Scientist: The target is a helix-turn-helix transcriptional regulator, or possibly one domain of it: MELFVSIGARLRQERERIGLSQTEFAAIADKAGVAGATRQSQSLYEKGKRMPDAGYLAVVAAAGVDVSYVLTGQRQGGVASAPTQEQDSPLTHEERALLENFRHCSPDTRAAIKATSDALAQRRRKKTG

The starting minibinder is: SLEEDLIAYFRSQGIDDEALERAAIVFLRQLGRDPARLRRTARRLEALIRQAERERRQVPPGSEEGRDLTRLIRALEVALLAVRFRIRAQ

Structures here are computed rather than measured, as is every verdict on whether binding strengthens, weakens or holds.

What does Arg40→Phe do in the binder's third helix?

Colleague: It is predicted to be tolerated. Arg40 only grazes the target's Gln74, whereas the ring rests against it. The closer contact brings no clear gain, so the starting design remains the reference.

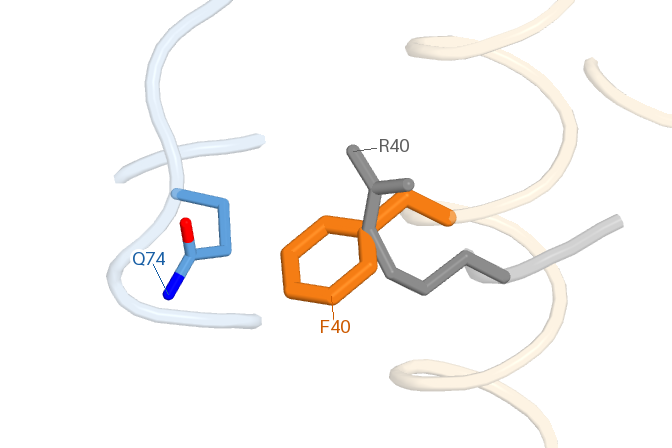
Arg40→Phe beside Gln74, with the old side chain gray, the new one orange and target residues blue. The close-ups each come from a single predicted structure, whose polar contacts are dashed; the discussion ignores those that don't recur across predictions.

Scientist: And Arg71→Lys, in the fourth helix?

Colleague: The prediction is neutral. Lysine keeps the positive charge and, like arginine, lies against the target's Met51 and Asp53. Arg71 stays.

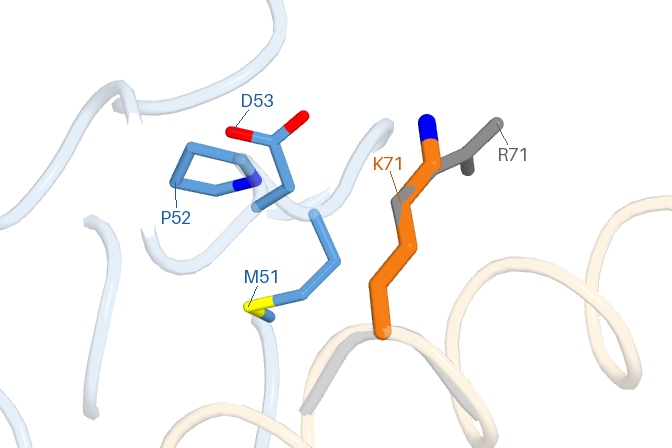
Arg71→Lys with the target's Met51, Pro52 and Asp53.

Scientist: What about Ala23→Leu, in the second helix?

Colleague: That replacement is predicted to be advantageous. Alanine reaches only the target's Ala54, while leucine extends to Leu57 and Ala58, probably covering nonpolar surface that a methyl group cannot. The binder's Ala19 and Leu20 also meet Ala54, and its Phe27 trades Leu57 for Ser68. This design becomes the reference.

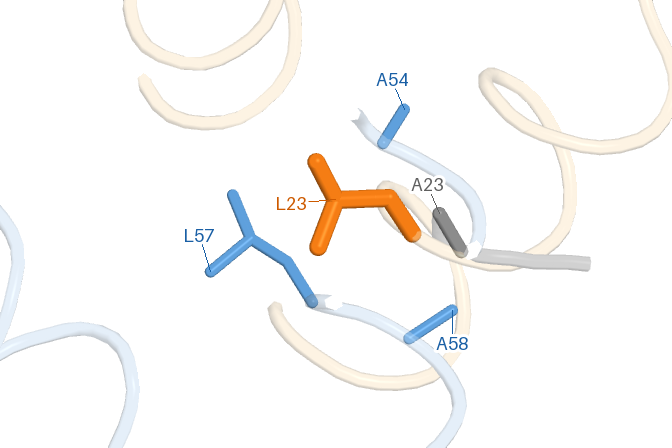
Ala23→Leu with the target's Ala54, Leu57 and Ala58.

Scientist: How does Ala19→Phe fare, a turn earlier?

Colleague: It is predicted to be damaging. Position 19 leaves the target's Ala54 for Gly55, and the binder's Arg71 loses the target's Met51. Those losses may outweigh the new contact, so we keep Ala19.

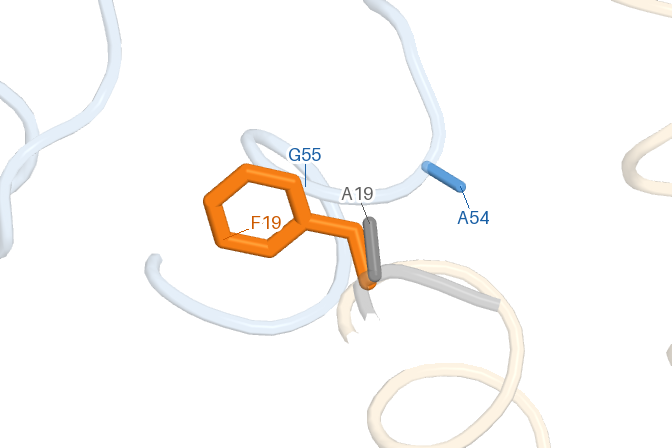
Ala19→Phe with the target's Ala54 and Gly55.

Scientist: Suppose we combine Arg22→His, Arg37→Leu and Arg71→Gly, one in each of those helices.

Colleague: Together they are predicted to be tolerated. His22 sits closer to the target's Ala58 than arginine does. Leu37 gives up a hydrogen bond to the backbone of Gly77 and leans on Gln76, while Gly71 loses Met51 and Asp53. The binder's Glu64 now touches the target's Arg50, and its Asp68 forms a salt bridge there. Gains may offset losses, and the reference stands.

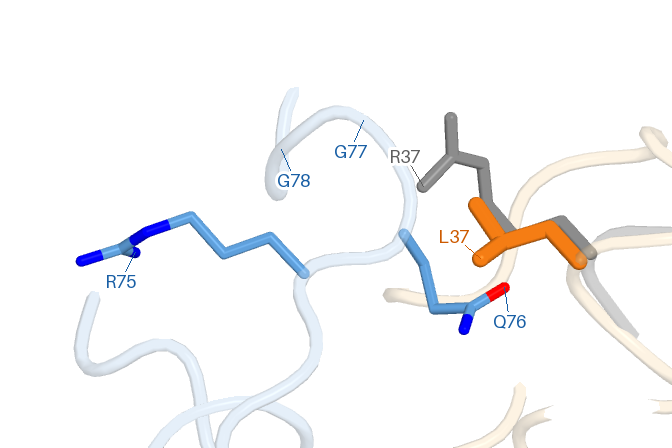
Arg37→Leu with the target's Gln76, Gly77 and their neighbors.

Scientist: And Arg22→His with Leu45→Val and Glu65→Leu?

Colleague: Predicted binding is essentially unchanged. His22 again meets the target's Ala58, the shorter Val45 nearly lets go of Thr72, and position 65, in the fourth helix, switches from Met1 to Phe4. None is carried forward.

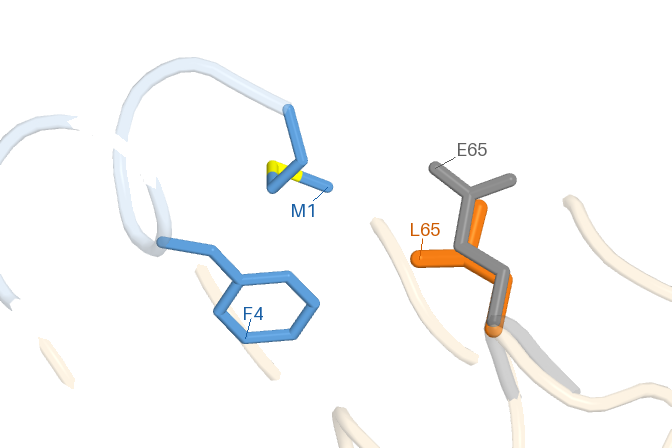
Glu65→Leu with the target's Met1 and Phe4.

Scientist: What happens with Leu31→Val in the second helix, plus Ala75→Ile and Leu76→Phe in the fourth?

Colleague: This design is predicted to be advantageous. Ala75 and Leu76 only brush the target's Leu71, but Ile75 and Phe76 both press against it, and Ile75 reaches Ala54. Val31 leaves the target's Gln76 and skims Ser68. The binder's Phe27 moves from Val67 to Leu71 and Thr72, and its Leu23 picks up Val67, although Asp68 and Arg71 loosen their hold on the target's Arg50 and Met51, respectively.

Fuller hydrophobic burial of Leu71 is a plausible cause, but no single replacement can take the credit. All three enter the reference.

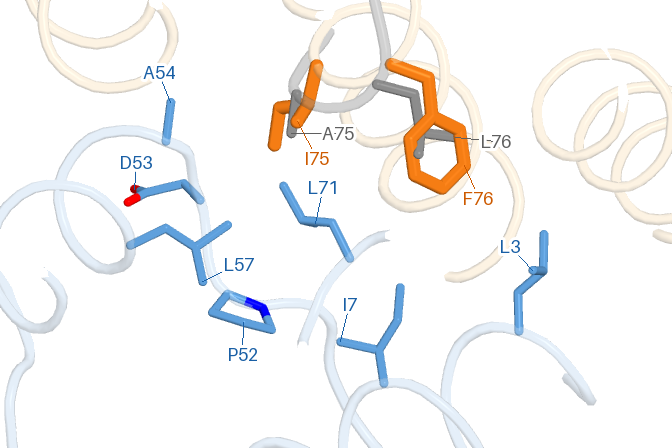
Ala75→Ile and Leu76→Phe with target residues including Ala54, Leu57 and Leu71.

Scientist: How about Val26→Ala, Glu64→Gln and Glu65→Pro?

Colleague: The set is predicted to be tolerated. Ala26 mostly withdraws from the target's Ala61. Gln64 meets Arg50, where glutamate has no lasting contact, and Pro65 only skims Met1 and Phe4, whereas Glu65 rests on Met1. The reference is unchanged.

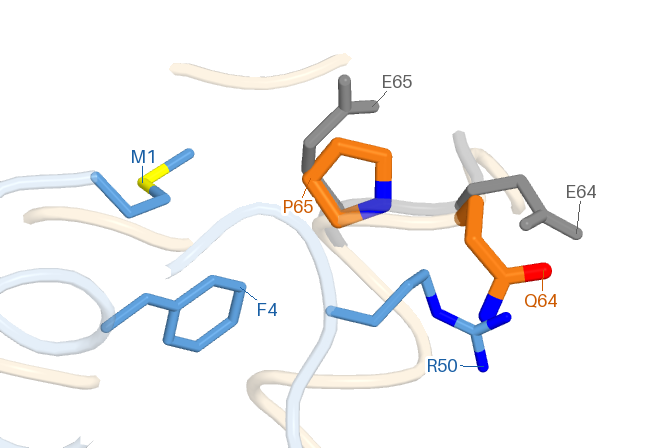
Glu65→Pro and Glu64→Gln with the target's Met1, Phe4 and Arg50.

Scientist: What does Ala19→Pro do?

Colleague: It comes out neutral in the predictions. Proline retains alanine's contact with the target's Ala54, and a position early in a helix can often accommodate its rigid backbone. Ala19 stays.

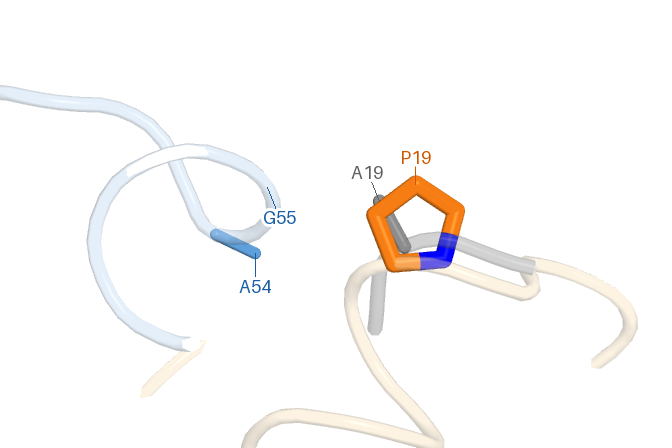
Ala19→Pro with the target's Ala54 and Gly55.

Scientist: And Val26→Ala on its own?

Colleague: It is predicted to be tolerated. Trimming the valine removes most of the contact with the target's Ala61, which suggests that this contact contributes little. With nothing gained, the reference keeps Val26.

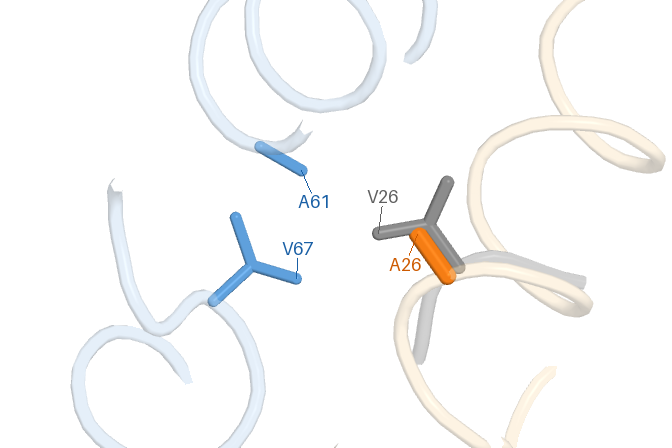
Val26→Ala with the target's Ala61 and Val67.

Scientist: What if Ile15→Val, in a loop, joins Val26→Ala and Glu65→Pro?

Colleague: Again the predicted effect is neutral. Neither residue at 15 engages the target steadily. The contacts with Ala61 and Met1 fade as before, while the binder's Phe27 regains the target's Val67. We carry none forward.

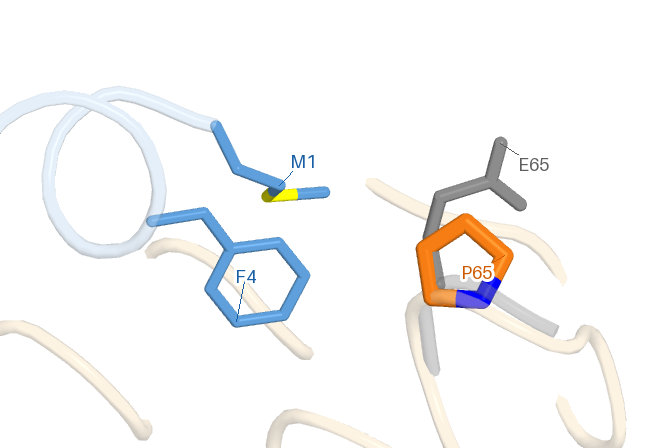
Glu65→Pro with the target's Met1 and Phe4.

Scientist: How does Glu55→Asp behave, in the third helix?

Colleague: The shorter acid is predicted to be tolerated. Glu55 touches the target's Met1 and Leu3 and hydrogen-bonds to Leu3's backbone, but sits near the like-charged Glu2. Aspartate keeps only Met1, and the binder's Gln51 and Glu65 lose Leu3 and Met1, respectively. Relief from repulsion may balance these losses. Glu55 stays.

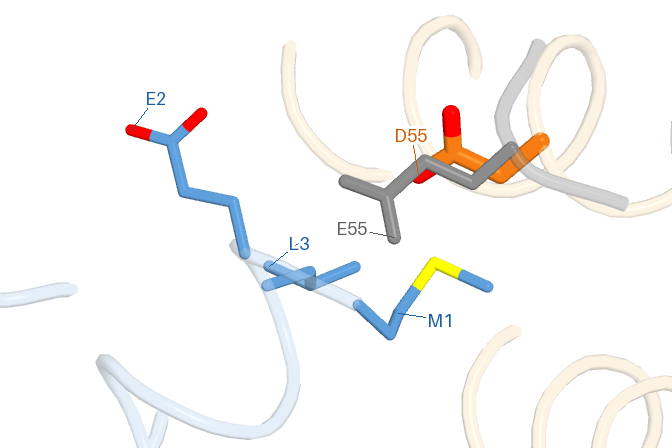
Glu55→Asp with the target's Met1, Glu2 and Leu3.

Scientist: And Leu23→Phe?

Colleague: No appreciable change is predicted. The ring keeps the target's Ala54 and Leu57 but exchanges Ala58 and Val67 for Leu71. The binder's Arg71 and Ile75 reach Asp53, and a hydrogen bond from Arg71 to Met51's backbone appears as Glu55's bond disappears. The patch seems to accept another large hydrophobic shape, but the reference keeps leucine.

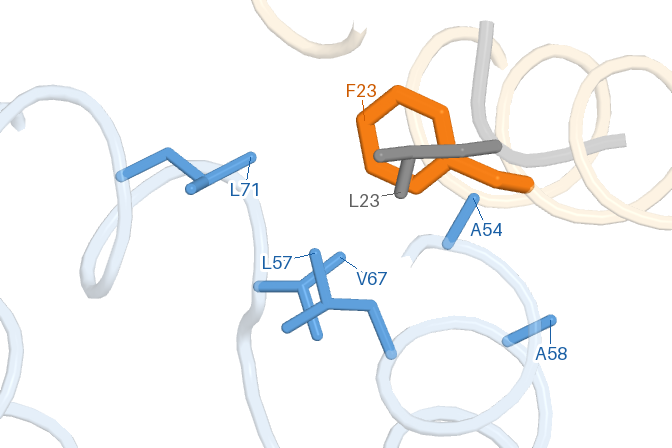
Leu23→Phe with the target's Ala54, Leu57, Ala58, Val67 and Leu71.

Scientist: What about Ala19→Trp, Arg29→Asn and Glu55→Asn?

Colleague: That design is predicted to be tolerated. Trp19 keeps the target's Ala54 and spreads over Gly55, Ala58 and Val59, so bulk alone probably doesn't explain the Phe19 result. Position 29 makes no steady contact either way. Asn55 holds only Met1, and the binder's Gln51 loses Leu3. These effects could mask one another, and the reference stands.

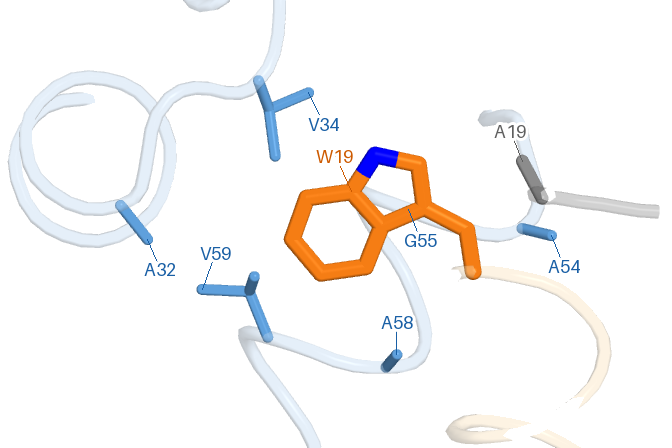
Ala19→Trp with target residues including Ala54, Gly55, Ala58 and Val59.

Scientist: How does Leu23→Ile compare?

Colleague: It is predicted to be neutral. Isoleucine retains the target's Leu57, Ala58 and Val67, though both it and the binder's Leu20 lose Ala54. The binder's Gln30 and Ile75 gain Val67 and Asp53, respectively. Nonpolar bulk seems to matter more here than exact shape. Leu23 stays.

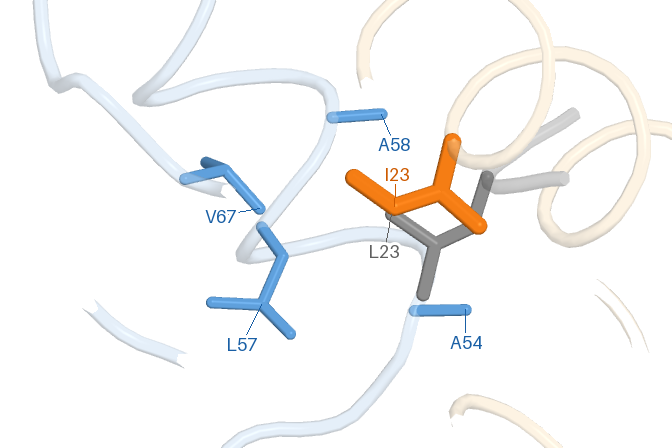
Leu23→Ile with the target's Ala54, Leu57, Ala58 and Val67.

Scientist: And Phe27→Tyr, Arg29→Tyr and Glu55→Ile?

Colleague: The combination is predicted to be damaging. Tyr27 hydrogen-bonds to the target's Ser68 and touches Val67, but abandons Leu71 and Thr72. Tyr29 finds no steady partner, and Ile55 keeps only Met1. The binder's Leu23 loses Val67 and Gln51 loses Leu3, while Arg71 and Ile75 gain contacts around Asp53.

Other replacements at 55 shed the same contacts without a predicted penalty, so I suspect the new hydroxyl draws ring 27 away from Leu71. This design cannot isolate that, and it is set aside.

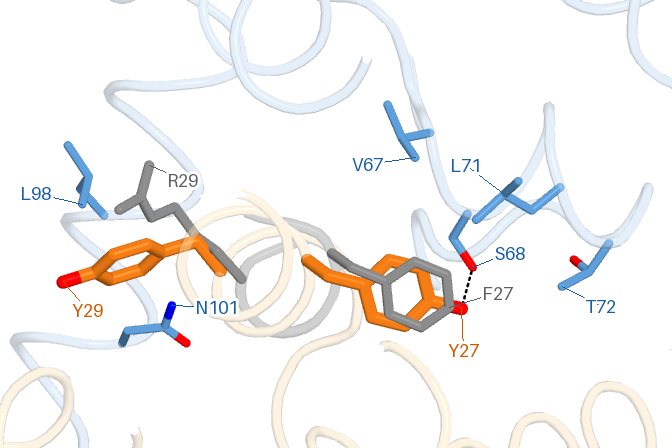
Phe27→Tyr and Arg29→Tyr, with the old binder overlaid on the new pose and target residues including Val67, Ser68, Leu71 and Thr72.

Scientist: Which design is best overall?

Colleague: The one carrying Ala23→Leu, Leu31→Val, Ala75→Ile and Leu76→Phe. It is predicted to bind better than the start, with a confidently modelled interface: SLEEDLIAYFRSQGIDDEALERLAIVFLRQVGRDPARLRRTARRLEALIRQAERERRQVPPGSEEGRDLTRLIRIFEVALLAVRFRIRAQ

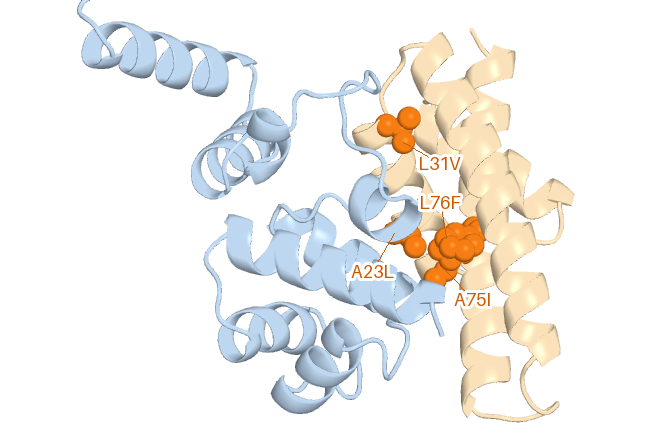
The final complex, with the target pale blue, the binder pale orange and side chains that differ from the start as orange spheres.

Scientist: So what does this target want from a binder?

Colleague: The predictions favor hydrophobic coverage of its Ala54, Leu57, Ala58, Val67 and Leu71. That means leucine, isoleucine or phenylalanine at binder position 23 and, on evidence from combined replacements, Phe27, Ile75 and Phe76 around Leu71.

The model also places the binder's Leu69 and Leu72 against the patch around the target's Phe4, and Leu48 against Thr72. The binder's polar Gln30, Arg44 and Asp68 hydrogen-bond to the target's backbone. None of these is tested by replacement.

Binder positions 26, 40, 55, 65 and 71 appear more forgiving, and extra contact does not always improve predicted binding. The predictions disfavor phenylalanine at 19 and, less certainly, tyrosine at 27, each of which gives up contact with that central hydrophobic surface.